Student: The target is a PAAR repeat-containing protein from Burkholderia: MSSAFIREGDTTSHGGRVLACTSTNIVFGKPLALEGDMVSCPKCGGVYPIVGVRVRSMTFGGRAVATDGDKTACGATLIASQGMATVEPTSGAGGSVGAGKSVVSQTIARACP

The starting binder is a nanobody: EVQLVESGGGLVQPGRSLTLSCAASGFISDYDPMGWYRQAPGKQRELVALISRRWTDYADSVKGRFTISRDNAKNSIYLQMNSLRPEDTALYYCAKHDTIITGGTIHVYTYWGQGTQVTVSS

Folding the sequences together gives this model.
């Protein structure tokens, strides 16, 4: 089963938003989110990192990608705003479009300091 | 090390406006989330507004009335507070949020200013 990438600006089940991006990987014009990226949560009153990542087969700089349904430290669920770029939870077995060679195989270097 | 200094608080009448400033010493990146929090007497500190390079977010109670902004040249963030109400009375804090990942563990650290008082009363 494939999971859509979370990107900078995507929202959460608590009404928050992915604020900071540390990835240089661009998916349809926006940096993709990684474990540890910071997410606003007005409901819980703060900023909370992405911690509950489910797909660990694709990493950048040693940090796993965040996908639709992953969790922040306050328990909010990340909601993908696109369904085309995906990754398989067990993608190490094949070269599917949703694994390491998916629509994100193009990397546009964009510093997230 | 980062130090944050708020200014611009004061006593104002309901319906008036006020602009808070937070000047940072030391290096900050415009990708680091910064924000404003407030604490009224006897209450827990609550989020007011957050800003990163491209994105802002606001507590529901202040949407449409408050605007956060950043001036990178002055190493500062601001909070424009319009249509102030007595329930906006609080000590307002500037914050900068960092995430440090060490050995697979995610650590969140927040730098806080000393606060600036905003009092809204007749």
């Amino acid at each position: 089963m494939s999971s859509a990438f979370i990107r900078e600006g995507d929202t959460t089940s608590h009404g928050g938003r992915v604020l900071a991006c540390t990835s240089t990987n661009i998916v349809f014009g926006k940096p993709l989110a990684l474990e540890g990226d910071m997410v606003s949560c007005p409901k819980c009153g703060g900023v909370y990192p992405i911690v509950g990542v489910r797909v660990r087969s694709m990493t950048f700089g040693g940090r796993a990608v965040a996908t639709d349904g992953d969790k922040t430290a306050c328990g909010a669920t990340l909601i993908a705003s696109q369904g085309m770029a995906t990754v398989e939870p067990t993608s190490g077995a094949g070269g599917s479009v949703g694994a390491g060679k998916s629509v994100v195989s193009q990397t546009i270097a964009r510093a997230c300091p | 090390e980062v130090q944050l200094v708020e200014s611009g608080g004061g006593l104002v009448q309901p319906g008036r406006s006020l602009t808070l400033s937070c000047a940072a010493s030391g290096f900050i990146s415009d990708y680091d989330p910064m924000g404003w929090y407030r604490q009224a007497p006897g209450k827990q500190r609550e989020l007011v507004a957050l800003i990163s390079r491209r994105w802002t977010d606001y507590a529901d109670s202040v949407k449409g009335r408050f605007t956060i902004s950043r001036d990178n040249a002055k190493n500062s963030i601001y909070l424009q507070m319009n249509s102030l109400r007595p329930e906006d009375t609080a000590l307002y804090y500037c914050a900068k949020h960092d995430t440090i990942i060490t050995g697979g563990t995610i650590h969140v650290y927040t730098y806080w200013g000393q606060g600036t008082q905003v009092t809204v009363s007749s």

Where do they meet?

Tutor: Numbering each chain sequentially, binder CDR2 covers target E8, L19 and S40, while CDR3 lies across target M38, V47 and P49. All structures and outcomes here are computed predictions, untested by experiment. We compare each variant with the template, the best design so far. Substituted residues are the binder's; their contact partners are the target's.

Student: I'm tempted to drop D30I with G104T, since neither original residue has a steady contact. Would I miss a better binder?

Tutor: Yes, it is predicted to bind better and becomes the template. Binder T104 and I106 form backbone hydrogen bonds with target S102, and binder I101 and G103 reach target K101. Engaging this C-terminal stretch may help.

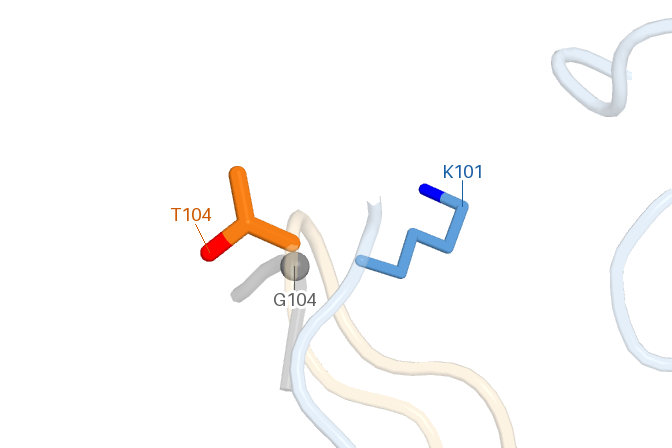
G104T near target K101, with the old residue gray, the new one orange and the target blue. These views use one predicted model apiece and draw its polar contacts as dashes; the text counts only contacts that most of the models share.

Student: W55 hydrogen-bonds to E8 and rests against G9 and R17; T110 makes backbone bonds with Q106 and I108. Where does W55N with T110L land relative to the template?

Tutor: Far below it in predicted binding. N55 touches only L19, while L110 contacts I108 and A109. Losing nonpolar cover around target E8 and R17 may hurt, though neither substitution is isolated.

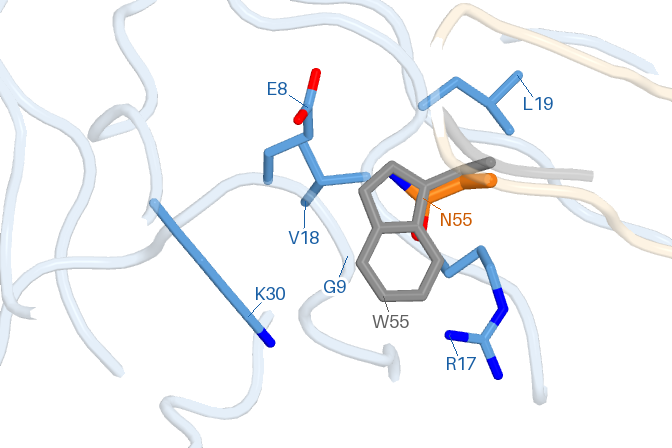
W55N among target E8, G9, R17 and L19.

Student: Is W55V alone, replacing that same ring, expected to keep, gain or lose binding?

Tutor: Likely to keep it, so the template stays. Valine lies against E8, R17 and L19 without the hydrogen bond, suggesting that nonpolar packing can suffice here.

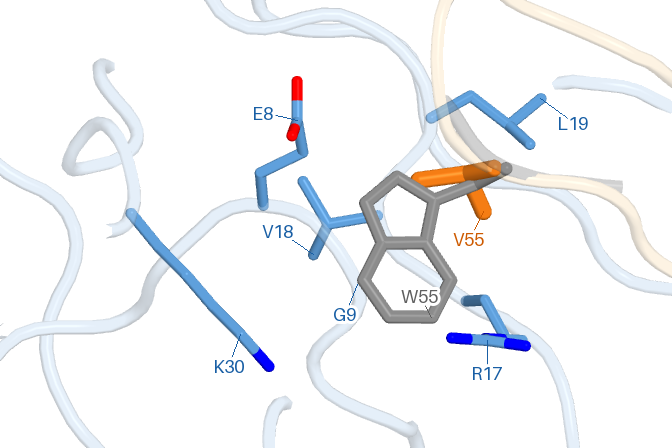
W55V beside target E8, R17 and L19.

Student: D98 has no steady partner, and T99 touches M38. Does D98T with T99A outperform the template?

Tutor: Yes, it is predicted to, and both substitutions carry forward. T98 grazes M38, and A99 retains that contact. Less charge and polarity beside a greasy methionine may explain the gain.

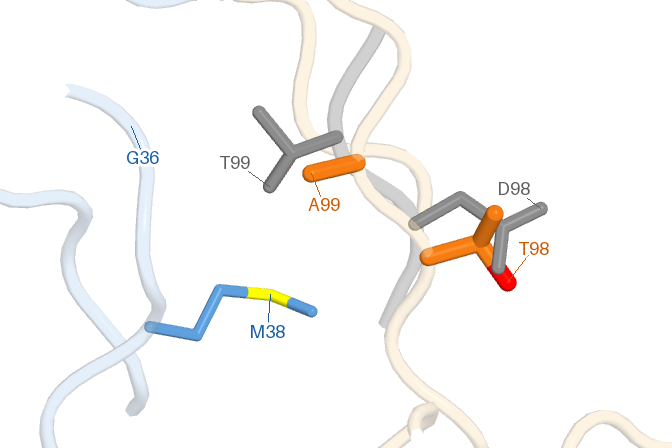
D98T and T99A with target G36 and M38.

Student: D57 hydrogen-bonds to S40 and touches P42; I106 contacts G36, P49, S102 and V103. Does binding get worse or better with D57F and I106V?

Tutor: Much worse, most likely. No reliable pose emerges, so contacts cannot explain it, although phenylalanine's side chain cannot supply aspartate's hydrogen bond.

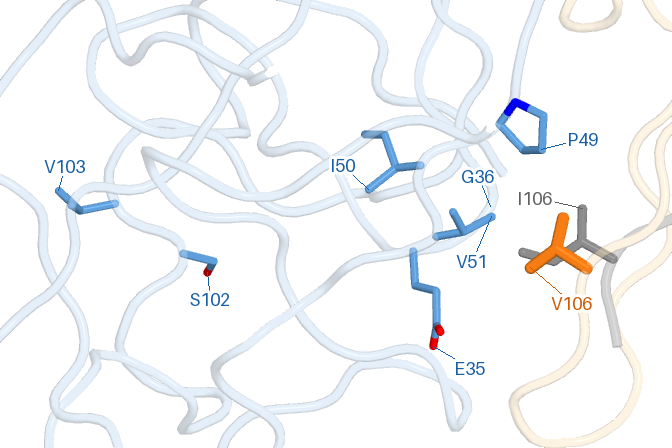
I106V near target G36, P49 and V103.

Student: Y58 just brushes P42, and T110 now makes backbone bonds with T107 and A109. Would dropping Y58I with T110H mean missing a better binder?

Tutor: No, predicted binding is about the same. I58 has no steady contact and H110 keeps the T107 backbone bond, so the lost contacts seem to matter little.

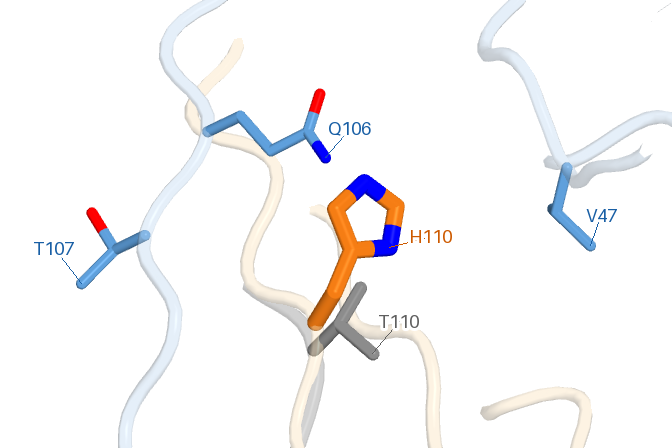
T110H with target V47, Q106 and T107.

Student: S52 hydrogen-bonds to the L19 backbone, and D57 to S40. Where does S52V with D57Y land?

Tutor: Far below the template in the predictions, with no dependable pose. Valine lacks serine's hydroxyl and tyrosine is much bulkier than aspartate, so either could disrupt these polar anchors.

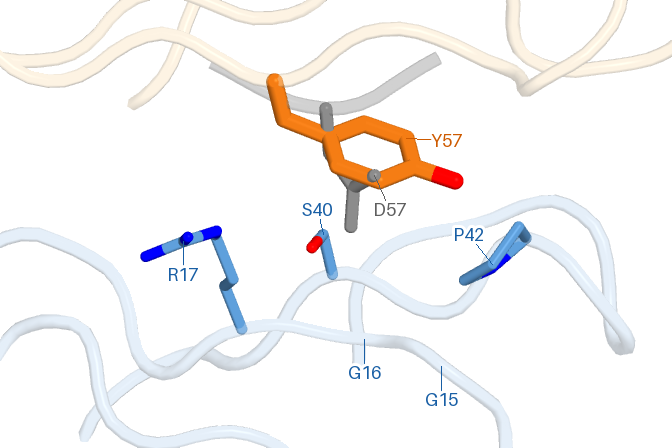
D57Y near target R17, S40 and P42.

Student: I101 leans on R63, and I106 sits against G36 and P49. Should I101V with I106L keep, gain or lose binding?

Tutor: It is likely to lose a great deal. The pose shifts, V101 has no steady partner, and L106 retains only G36. Reach and branching appear to matter here, beyond simple hydrophobicity.

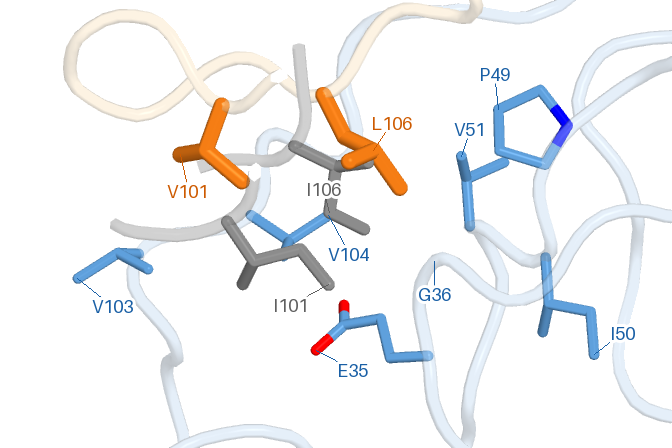
I101V and I106L with target G36, P49 and V51.

Student: T104 has a backbone hydrogen bond with S102. Does the reversion T104G outperform the template?

Tutor: No, they are predicted to perform alike, and T104 stays. Glycine makes no steady contact, which suggests that this bond is dispensable in the current template.

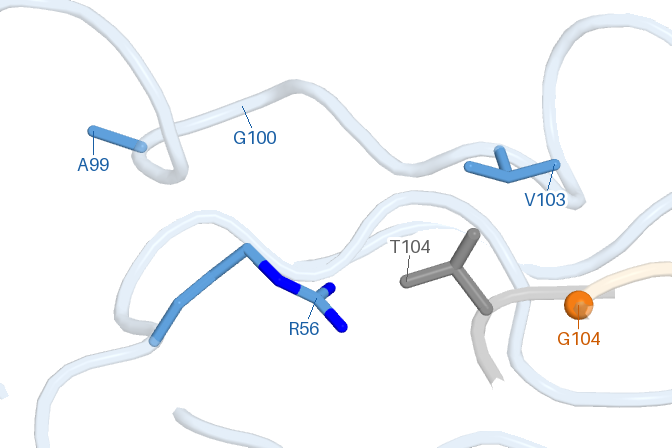
T104G near target R56, A99, G100 and V103.

Student: W55 covers E8, G9, R17 and L19; V108 touches P49 and makes backbone bonds with S105 and T107. Is binding worse or better with W55V plus V108P?

Tutor: Worse, most likely. The pose moves and P108 loses its contacts, while V55 retains all four neighbors. Since W55V alone is tolerated in an earlier template, suspicion falls on proline, which is rigid and lacks a backbone NH.

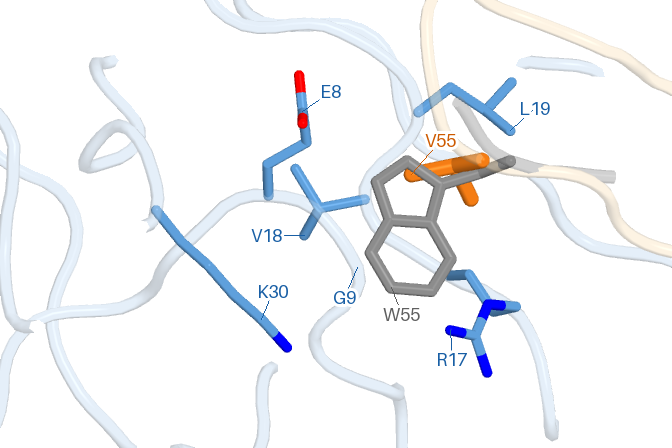
W55V among target E8, G9, R17 and L19.

Student: Y31 rests on C21 and T22, and H97 on V47. Would I miss a better binder by dropping Y31F with H97P?

Tutor: No, drop it; predicted binding declines sharply, with no trustworthy pose. Proline might distort the base of CDR3, but losing the tyrosine hydroxyl could also contribute.

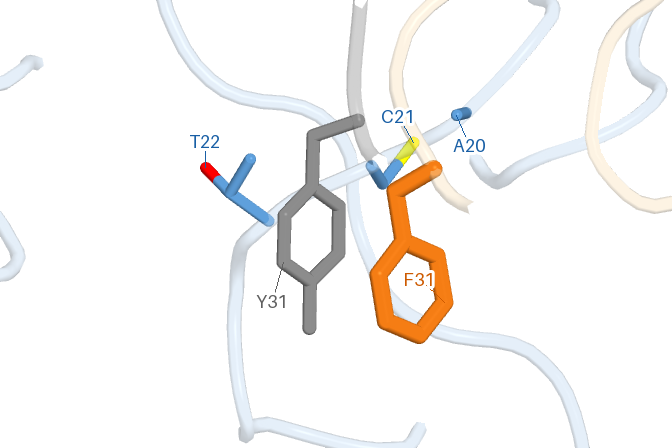
Y31F beside target A20, C21 and T22.

Student: I100 has no steady partner, and T110 has its backbone bonds to T107 and A109. Where does I100T with T110Y land?

Tutor: Above the template in predicted binding, and it takes over. Y110 keeps those bonds, touches Q106 and hydrogen-bonds to the V47 backbone; T100 remains free. Tyrosine's reach plausibly helps, though its effect is not isolated.

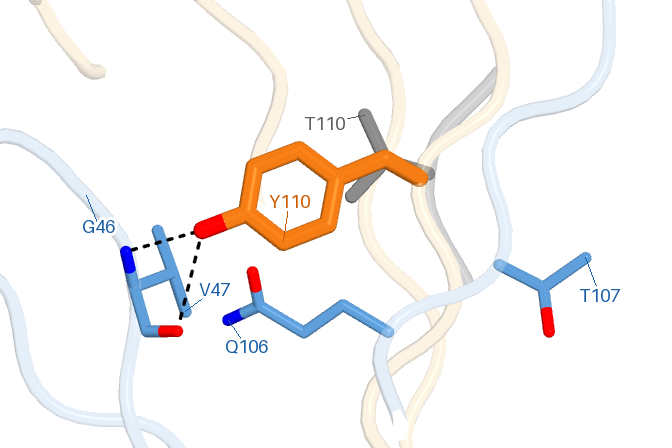
T110Y with target V47, Q106 and T107.

Student: P33 nestles against L19 and M38, and W55 covers the E8 patch. Is P33W with W55N expected to keep, gain or lose binding?

Tutor: Likely to lose heavily, with no convincing pose. Tryptophan may crowd position 33, and asparagine may again remove useful packing.

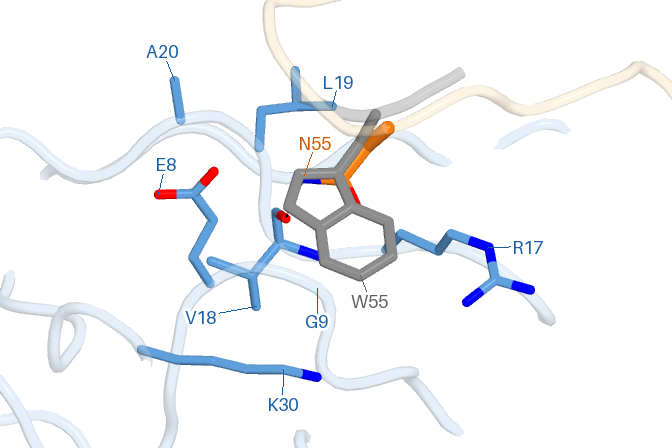
W55N near target E8, R17, L19 and A20.

Student: D57 bonds to S40, and A99 touches M38. Does D57L with A99V outperform the template?

Tutor: No, it is predicted to underperform badly and cannot be placed reliably. Losing the polar side chain at 57 or adding bulk at 99 could be responsible.

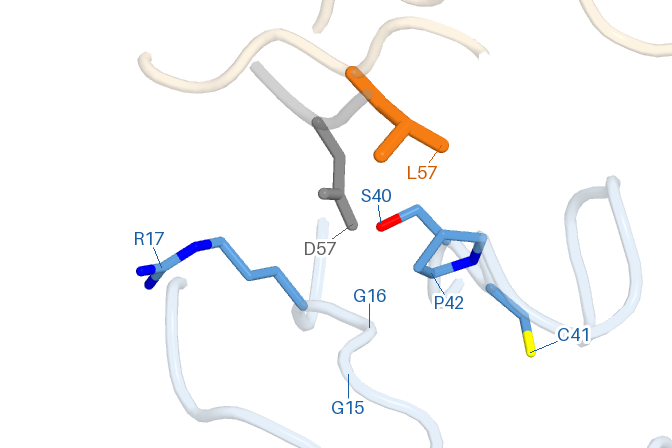
D57L beside target S40, C41 and P42.

Student: L50 spans L19, S40 and V47, while D57 meets S40 and P42. Does binding get worse or better with L50V and D57T?

Tutor: Much worse, most likely. T57 preserves both contacts, including the hydrogen bond, but V50 no longer reaches S40. That bond alone seems insufficient; leucine's length or aspartate's charge may matter.

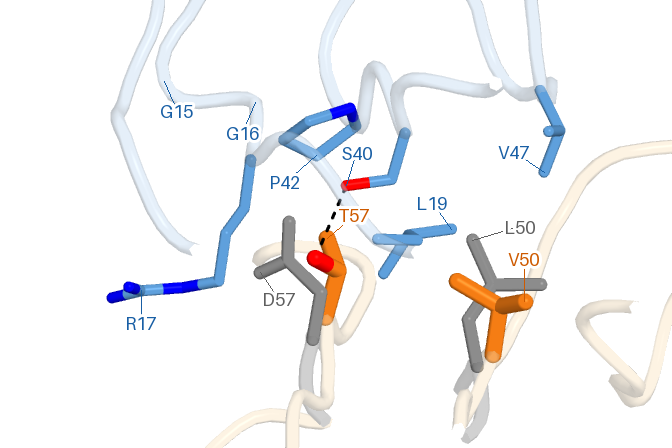
L50V and D57T with target L19, S40, P42 and V47.

Student: With W55 on the E8 patch and A99 on M38, I'm tempted to drop W55L with A99Y. Would I miss anything?

Tutor: No, expected binding falls steeply. L55 keeps only E8 and L19, while Y99 touches G36, M38 and R63. Thinner packing at 55 or crowding at 99 may outweigh the added contacts.

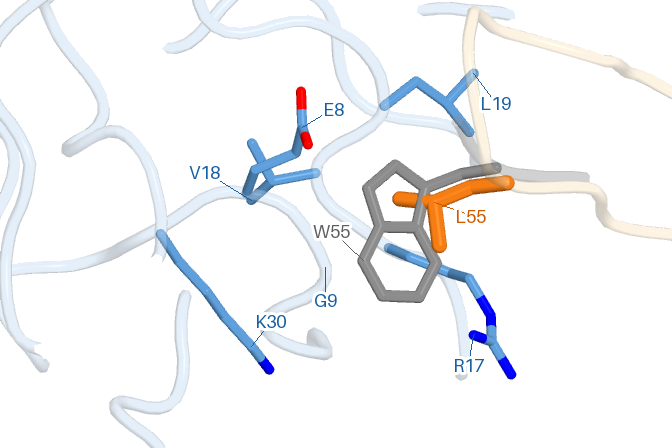
W55L among target E8, R17 and L19.

Student: P33 contacts L19 and M38. Where does P33V land?

Tutor: Above the template in predicted binding, so it carries forward. Valine touches the same residues, so the contacts don't explain the gain; a better nonpolar fit or freer backbone is possible.

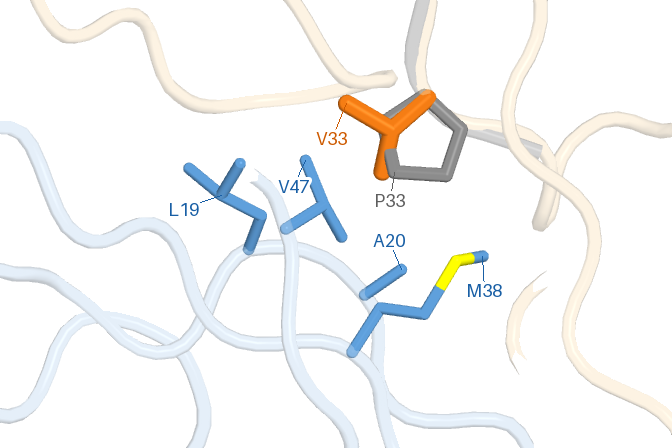
P33V beside target L19 and M38.

Student: L50 and D57 converge on S40. Should L50N with D57P keep, gain or lose binding?

Tutor: It is likely to lose a lot, and no reliable pose emerges. Asparagine may suit the greasy L19 and V47 poorly, while proline removes a hydrogen-bonding side chain.

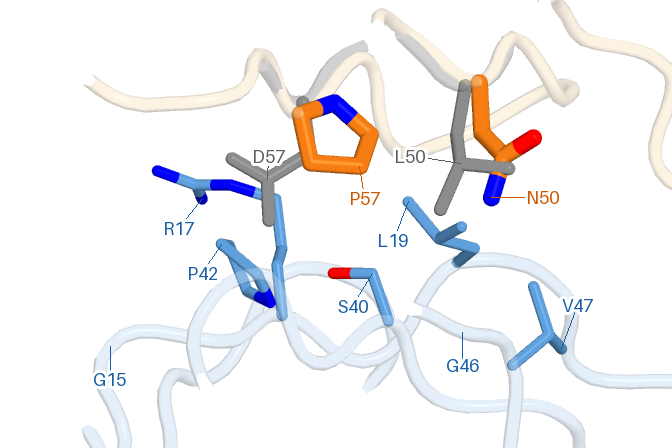
L50N and D57P with target L19, S40, P42 and V47.

Student: Which design is best overall?

Tutor: The one carrying D30I, P33V, D98T, T99A, I100T, G104T and T110Y, with a confidently modelled interface and far better predicted binding than the start: EVQLVESGGGLVQPGRSLTLSCAASGFISIYDVMGWYRQAPGKQRELVALISRRWTDYADSVKGRFTISRDNAKNSIYLQMNSLRPEDTALYYCAKHTATITGTTIHVYYYWGQGTQVTVSS

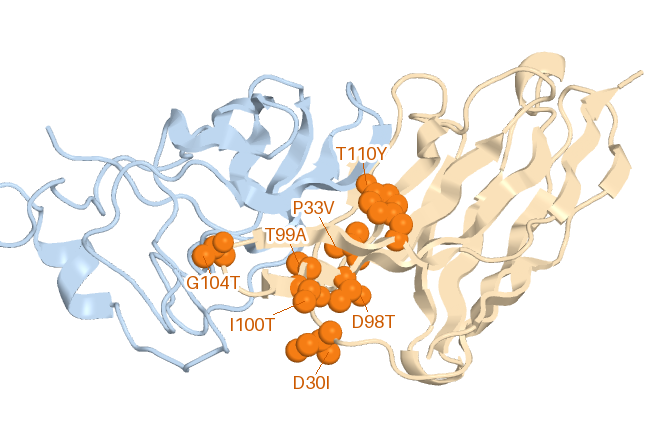
The final complex, with the target pale blue, the binder pale orange and side chains differing from the start as orange spheres.

Student: What does this target want from a binder?

Tutor: The predictions favor nonpolar side chains of modest size over target L19, M38 and V47, supplied by binder V33, L50 and A99. In CDR3, they favor binder I101 against target R63, and binder I106 and V108 against target P49.

Polar anchors complete the modelled interface: binder S52 and Y110 bond to the target backbone at L19 and V47, binder D57 bonds to target S40, and binder R54 forms a salt bridge with target E8. Binder position 55 accepts tryptophan or valine.

The predictions disfavor variants that replace D57 or L50, put asparagine at 55, add large rings at 33 or 99, or introduce proline at 97 or 108, although each of those warnings rests on paired substitutions.